# Fitting a nanobody to a charged helical surface

A helical surface rich in glutamate and lysine poses an awkward chemical problem. Its hydrophobic side chains lie among charges of both signs, and a binder that covers them must compensate for the water those charges lose. The target here, a CARD domain-containing protein from Aquificota, presented such a surface.

Target sequence: MLRDENLKALAREKFHHFKTLEKKHQELDDIIDKMEKKRVLTPQEEVELEKLKKERLRLRDEMLLLMKKAKEESEK

Starting nanobody: EVQLVESGGGLVQPGRSLTLSCAASGFTFSYYVMGWYRQAPGKQRELVAAIGIFTTNYADSVKGRFTISRDNAKNSIYLQMNSLRPEDTALYYCAARDFGAPELYWGQGTQVTVSS

Backbone model:
């Protein structure tokens, strides 16, 4: 069974923007972690956190799609 | 270290426009909340506009007239000020904050004076 790290490496090779998606995903994850550790968020910060989480999900879905495509190409 | 350098202030007539710039260094710019504050003589410093990654916020007194923007490639934020009024006269400060931190870093300020 292929591990996620193997598929990520393959996707990086097949798709130029995959590494950019990974970097953006990690940046959002770091910011979300910082904000979730705060005791009180302002109304703007609450909206920002919600949008950050939605974008993190979007990036994850896009990365998973590219990983699936890379796997399909390698299984010809 | 964090440095914030404002520019673009000046004397302008009511109804005119002005663009402020703030160049930032000493931190990973795209991870910070940036903003503009202002302080008129004898008054407390107040938020004018703030910009995160996906959000903006404006003081009610400037909504529809001022626009904050950021350019992460240039480590800069801008404040486009339209339809300026005498009550917009103030020292304008660039401010920065890590999303996780409680404290703001401040620039030295740039003066905006709206008068005939």
């Amino acid at each position: 069974m292929l591990r996620d790290e193997n598929l990520k490496a393959l996707a990086r090779e097949k798709f130029h923007h995959f590494k950019t998606l990974e970097k953006k995903h990690q940046e959002l994850d770091d910011i979300i972690d910082k904000m979730e550790k705060k005791r009180v968020l302002t109304p703007q910060e609450e909206v920002e956190l919600e949008k950050l989480k939605k974008e993190r999900l979007r990036l994850r879905d896009e990365m998973l799609l590219l990983m699936k495509k890379a796997k399909e190409e390698s299984e010809k | 270290e964090v440095q914030l350098v404002e520019s673009g202030g000046g004397l302008v007539q009511p109804g005119r426009s002005l663009t402020l710039s703030c160049a930032a260094s000493g931190f990973t710019f795209s991870y910070y909340v940036m903003g503009w504050y202002r302080q008129a003589p004898g008054k407390q410093r107040e938020l004018v506009a703030a910009i995160g990654i996906f959000t903006t916020n404006y003081a009610d007194s400037v909504k529809g007239r001022f626009t904050i923007s950021r350019d992460n490639a240039k480590n800069s934020i801008y404040l486009q000020m339209n339809s300026l009024r005498p009550e917009d006269t103030a020292l304008y400060y660039c401010a920065a904050r890590d999303f996780g931190a409680p404290e703001l870093y401040w620039g030295q300020g740039t003066q905006v004076t709206v008068s005939s």

All structures were model-generated, and the effects on binding were predicted from them, not measured. Each round made one substitution in the binder, starting from the best design so far.

## CDR3 and CDR2 against the helices

In round 1, Phe99 to Leu in CDR3 ranked lower than the start. The phenylalanine had rested against target Ile31, Met35 and Glu48, whereas the variant could not be placed reliably. Leucine may cover that patch less well than a broad ring.

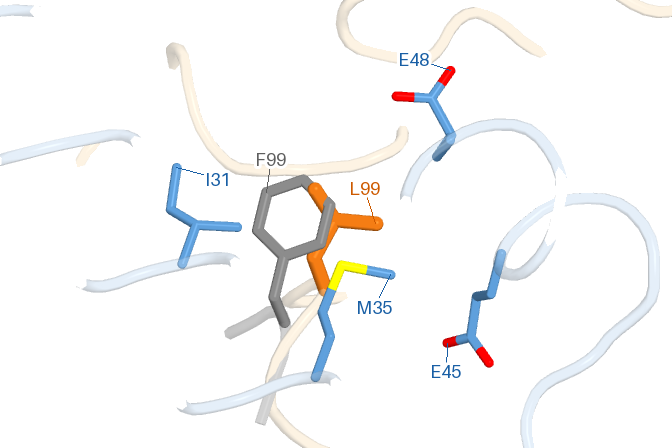
Phe99 to Leu, with the old side chain gray, the new one orange, and target Ile31, Met35, Glu45 and Glu48 blue. Each close-up shows one of several predicted models, with close polar atoms joined by dashes; the description keeps to bonds found in a majority of the models.

In round 2, Asp98 to Glu in CDR3 raised predicted affinity and was carried forward. The salt bridge to target Lys34 remained, and the longer side chain also packed against that lysine, a plausible source of the gain. Elsewhere, binder Tyr31 moved its hydrogen bond from target Glu27 to Asp30, and binder Thr55 lost its bond to target Gln44.

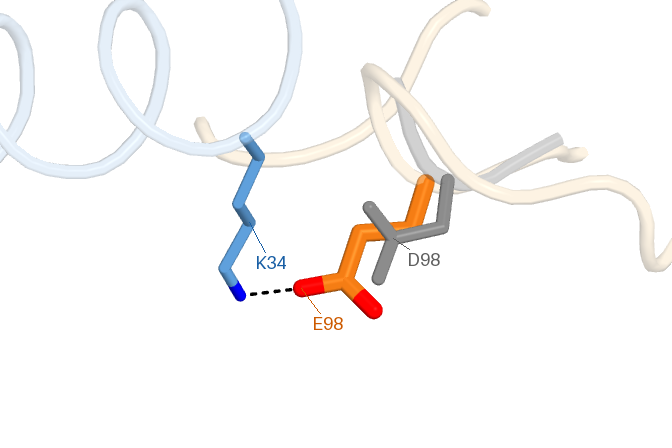
Asp98 to Glu beside target Lys34.

Round 3 changed Phe54 to Val in CDR2, and predicted affinity fell sharply. The ring had lain against target Lys51, Leu52 and Glu55, with the backbone hydrogen-bonded to target Glu48. No dependable pose emerged for valine, so its shorter reach was only a likely explanation.

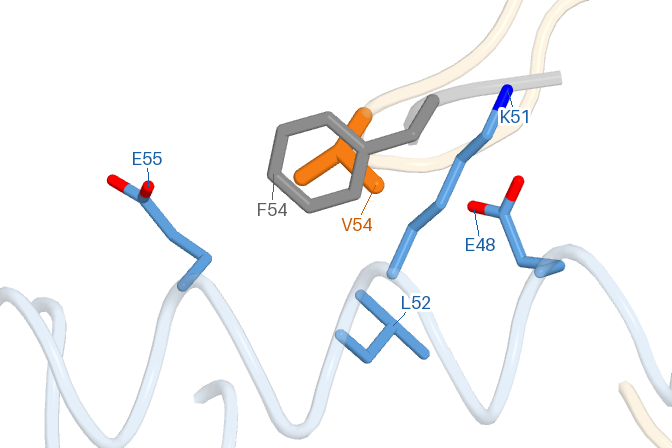
Phe54 to Val with target Glu48, Lys51, Leu52 and Glu55.

Round 4, Pro102 to Asp in CDR3, scored above the best design so far and was kept alongside Glu98. Proline had made no consistent contact, while aspartate formed a salt bridge with Lys38 in a target loop. That lysine also lay near binder Arg97, so the added negative charge may have eased their repulsion.

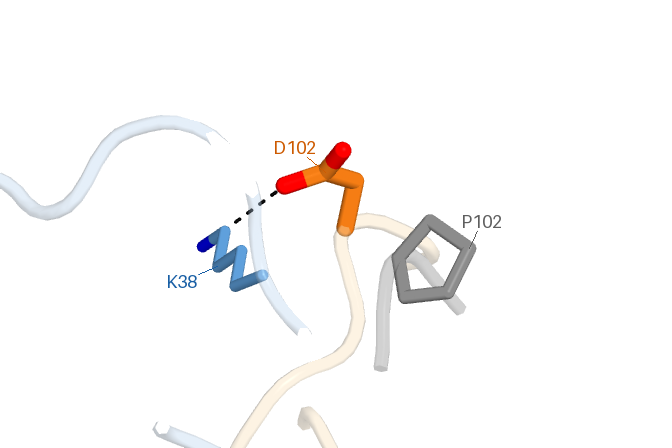
Pro102 to Asp beside target Lys38.

In round 5, Thr55 to Asp in CDR2 ranked far lower. Threonine had packed against target Val47 and Glu48, hydrogen-bonding to the glutamate through both side chain and backbone. The variant's placement was uncertain, but replacing a hydroxyl donor with a carboxylate probably turned attraction into repulsion.

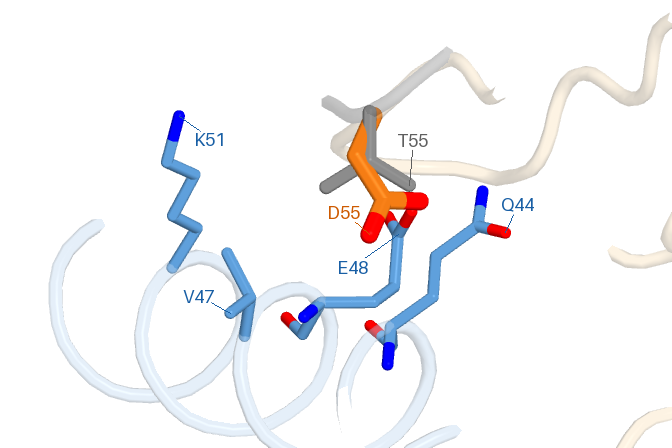
Thr55 to Asp, laid onto the earlier design's pose, with target Gln44, Val47, Glu48 and Lys51.

Phe99 to Trp, in round 6, was expected to hurt binding. Tryptophan met target Ile31, Met35 and Glu48 just as phenylalanine had. Binder Thr55 regained its bond to target Gln44, but binder Glu98 stopped packing against target Lys34. The larger ring may have disturbed its neighbor, though these mixed changes did not settle the cause.

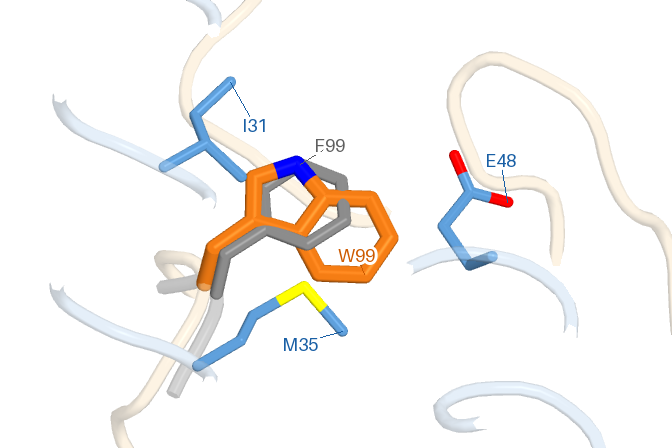
Phe99 to Trp with target Ile31, Met35 and Glu48.

Round 7 repeated Phe54 to Val, now with Asp102 present, and it scored far below the best design so far. Again the variant lacked a trustworthy pose. The added CDR3 salt bridge apparently could not make up for removing the ring from target Lys51, Leu52 and Glu55.

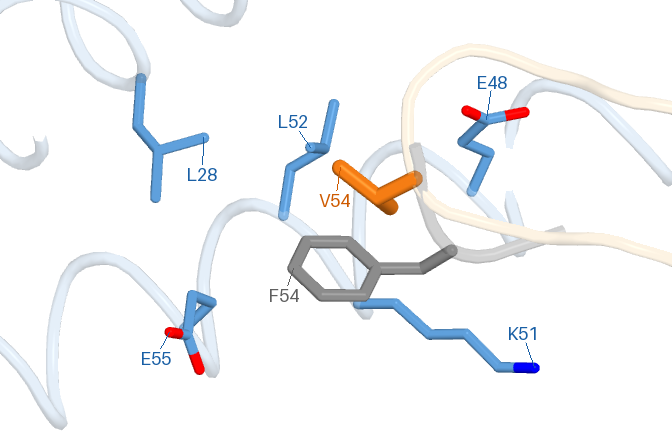
Phe54 to Val with target Leu28, Glu48, Lys51, Leu52 and Glu55.

With Gly100 to Ile in CDR3, round 8 gave much lower predicted affinity. Glycine had only grazed target Lys34, Met35 and Lys38, and the variant could not be positioned with confidence. A branched side chain may not fit there, or the loop may need glycine's backbone freedom.

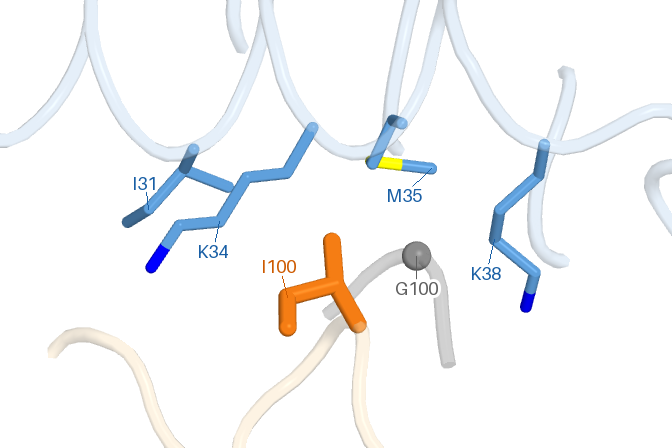
Gly100 to Ile with target Ile31, Lys34, Met35 and Lys38.

## CDR2 around target Gln44 and Glu48

In round 9, Ile53 to Leu ranked higher and joined Glu98 and Asp102 in the best design so far. Both isomers touched target Leu52 and made a backbone hydrogen bond to target Glu48. Binder Thr55 recovered its bond to target Gln44, suggesting that moving the branch point let the loop settle more favorably.

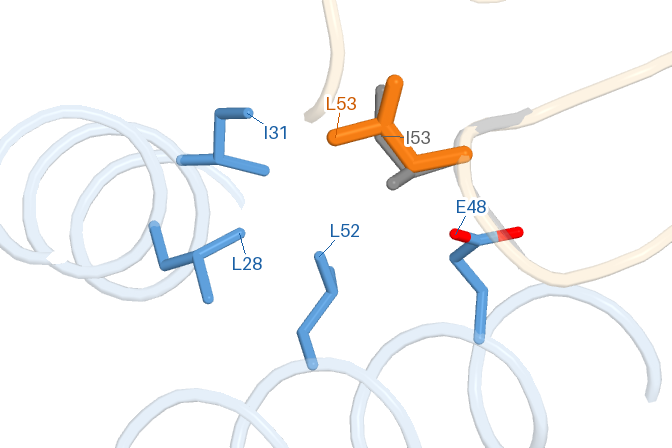
Ile53 to Leu with target Leu28, Ile31, Glu48 and Leu52.

Round 10 changed Gly52 to Thr, and predicted affinity fell steeply. Glycine had made only glancing contact with target Glu48, and threonine yielded no reliable pose. Added bulk could have displaced binder residues 53 to 55, whose backbone held that glutamate.

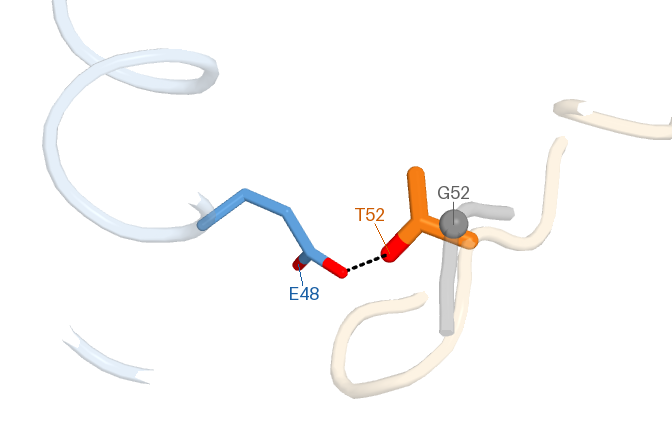
Gly52 to Thr beside target Glu48.

Round 11 placed Phe54 to Val next to the new Leu53, and it ranked lower. This time contacts could be read. Valine kept the backbone bond to target Glu48 and packed against target Glu48, Lys51 and Leu52, but missed Glu55, consistent with a need for the ring's reach. Binder Tyr31 gained contact with target Lys34, while binder Thr56 lost a backbone hydrogen bond to target Gln44.

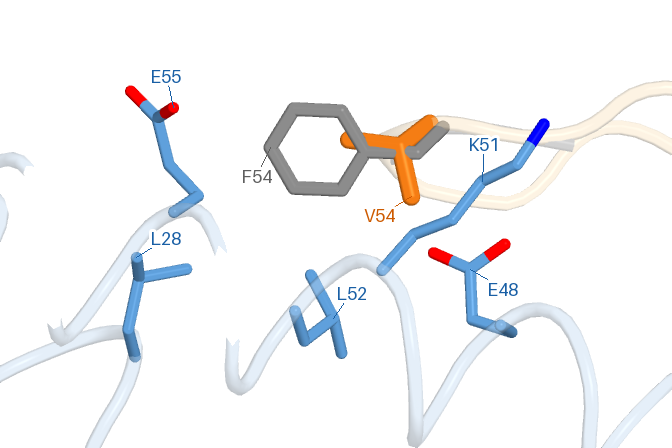
Phe54 to Val among target Leu28, Glu48, Lys51, Leu52 and Glu55.

Thr56 to Arg, in round 12, left predicted affinity about the same and was not kept. Arginine found no lasting partner, and target Gln44 lost its hydrogen bonds to both this position's backbone and binder Thr55. Those bonds may therefore contribute little, which cautioned against crediting the Thr55 bond alone for round 9.

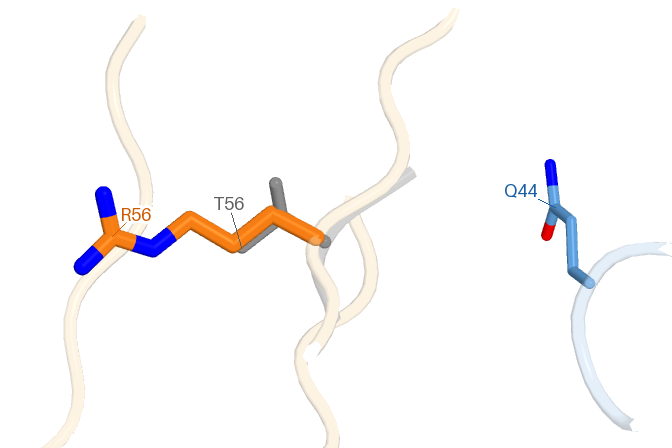
Thr56 to Arg beside target Gln44.

## The hydrophobic patch and its polar border

Round 13 applied Phe99 to Leu to the updated design, and it ranked far lower. Leucine still touched target Ile31 and Glu48 but no longer reached Met35, supporting the idea that the ring spanned this patch. Binder Tyr31 also left target Asp30 to bond with Glu27, binder Phe54 gained packing against target Glu48, and binder Thr56 lost its bond to target Gln44.

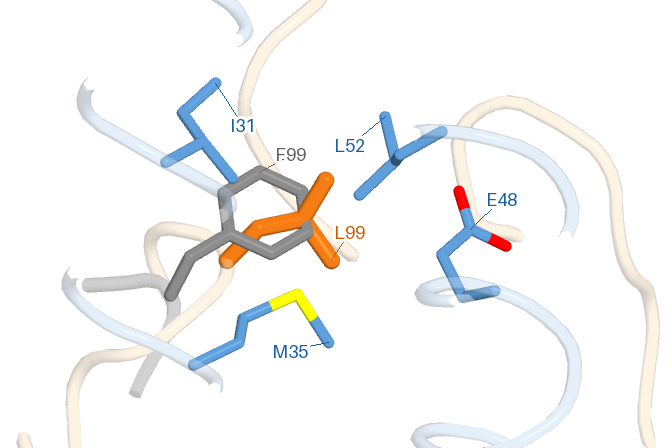
Phe99 to Leu with target Ile31, Met35, Glu48 and Leu52.

In round 14, Thr55 to Tyr was expected to hurt binding greatly. Tyrosine lay against target Gln44 and Glu48 and kept the backbone bond to Glu48, but lost threonine's side-chain hydrogen bonds to both and its contact with target Val47. Binder Phe54 gained a backbone bond to target Lys51 as binder Thr56 lost its own to target Gln44. Taken with the aspartate result, this suggested a need for a small, neutral donor.

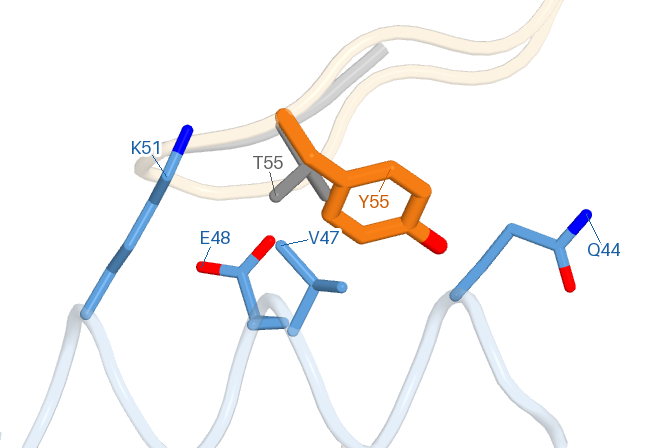
Thr55 to Tyr with target Gln44, Val47, Glu48 and Lys51.

Phe99 to Ser, in round 15, scored far below the best design so far. Serine retained contact with target Met35 but not Ile31 or Glu48, and binder Thr55 and Thr56 lost their bonds to target Gln44. A small polar group presumably left much of the hydrophobic patch uncovered.

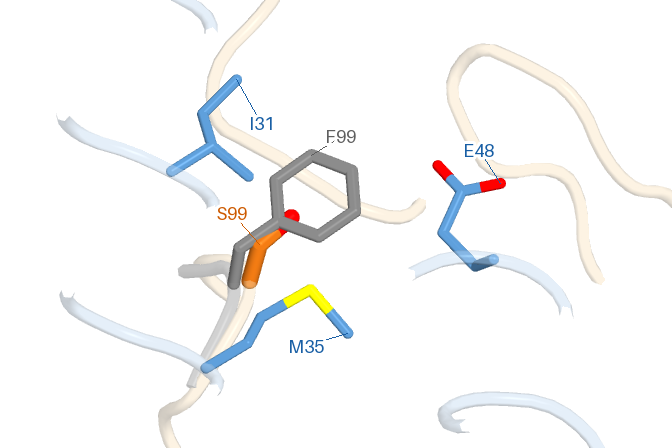
Phe99 to Ser with target Ile31, Met35 and Glu48.

## CDR1, CDR2 and the charged flanks

Round 16 changed Ser30 to Asn in CDR1, and the ranking was essentially unchanged, so serine stayed. Where serine had brushed target Glu27 and Ile31, asparagine hydrogen-bonded to Glu27. Such a bond may be worth little more than the bonds to water it replaces.

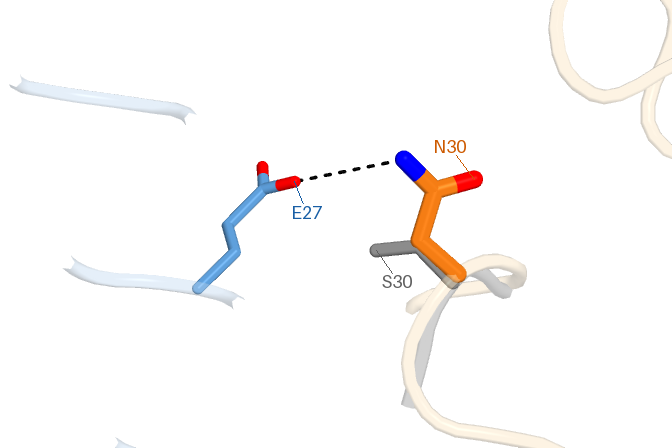
Ser30 to Asn beside target Glu27.

In round 17, Phe54 to Asp gave far lower predicted affinity. Aspartate packed against target Lys51 and formed a salt bridge with it, but contact with target Leu52 and Glu55 disappeared, as did the backbone bonds from binder positions 53 and 54 to target Glu48. The nanobody shifted, with its Thr28 bonding to target Glu27 and its Tyr31 moving from target Asp30 to Lys24. The new charge pair appeared a poor trade for the ring and the backbone grip.

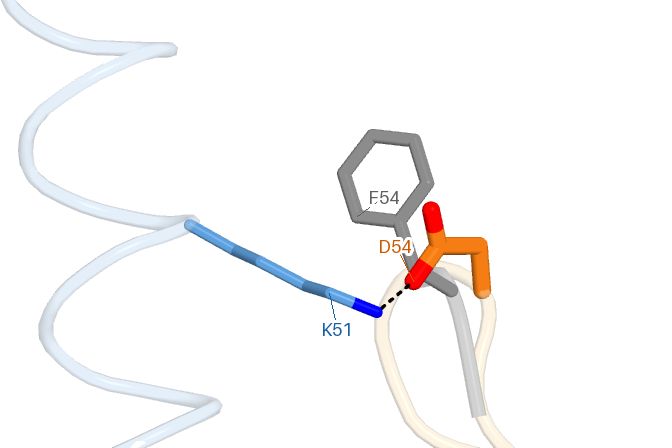
Phe54 to Asp beside target Lys51, with the old binder laid onto the new pose.

## The whole interface

The best design overall combined Ile53 to Leu, Asp98 to Glu and Pro102 to Asp. It ranked far higher than the start, and its interface was predicted with confidence.

Final nanobody: EVQLVESGGGLVQPGRSLTLSCAASGFTFSYYVMGWYRQAPGKQRELVAAIGLFTTNYADSVKGRFTISRDNAKNSIYLQMNSLRPEDTALYYCAAREFGADELYWGQGTQVTVSS

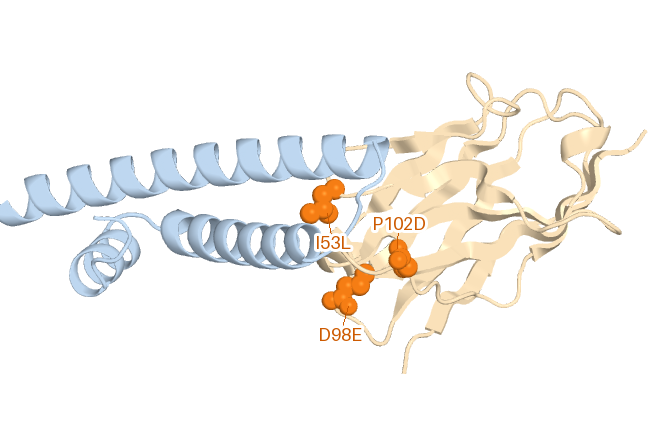
The final complex, with the target pale blue, the binder pale orange, and side chains that differ from the start as orange spheres.

The predictions favored phenylalanine at binder positions 54 and 99, covering target Leu52 and the Ile31 and Met35 patch, respectively. Around target Glu48, they favored leucine at binder position 53, threonine at 55 and intact CDR2 backbone hydrogen bonds. Acidic side chains suited binder positions 98 and 102, with glutamate facing target Lys34 and aspartate facing target Lys38. Binder positions 30 and 56 tolerated the substitutions tried, while its Tyr31 and Arg97 made contacts but were never varied.

The binder changes to avoid, by these predictions, were shrinking either phenylalanine, enlarging Phe99, putting an acid or a large ring at 55, and adding branched side chains at Gly52 or Gly100. A new salt bridge was favored where it added to the existing interface, and disfavored where it came at the cost of aromatic packing.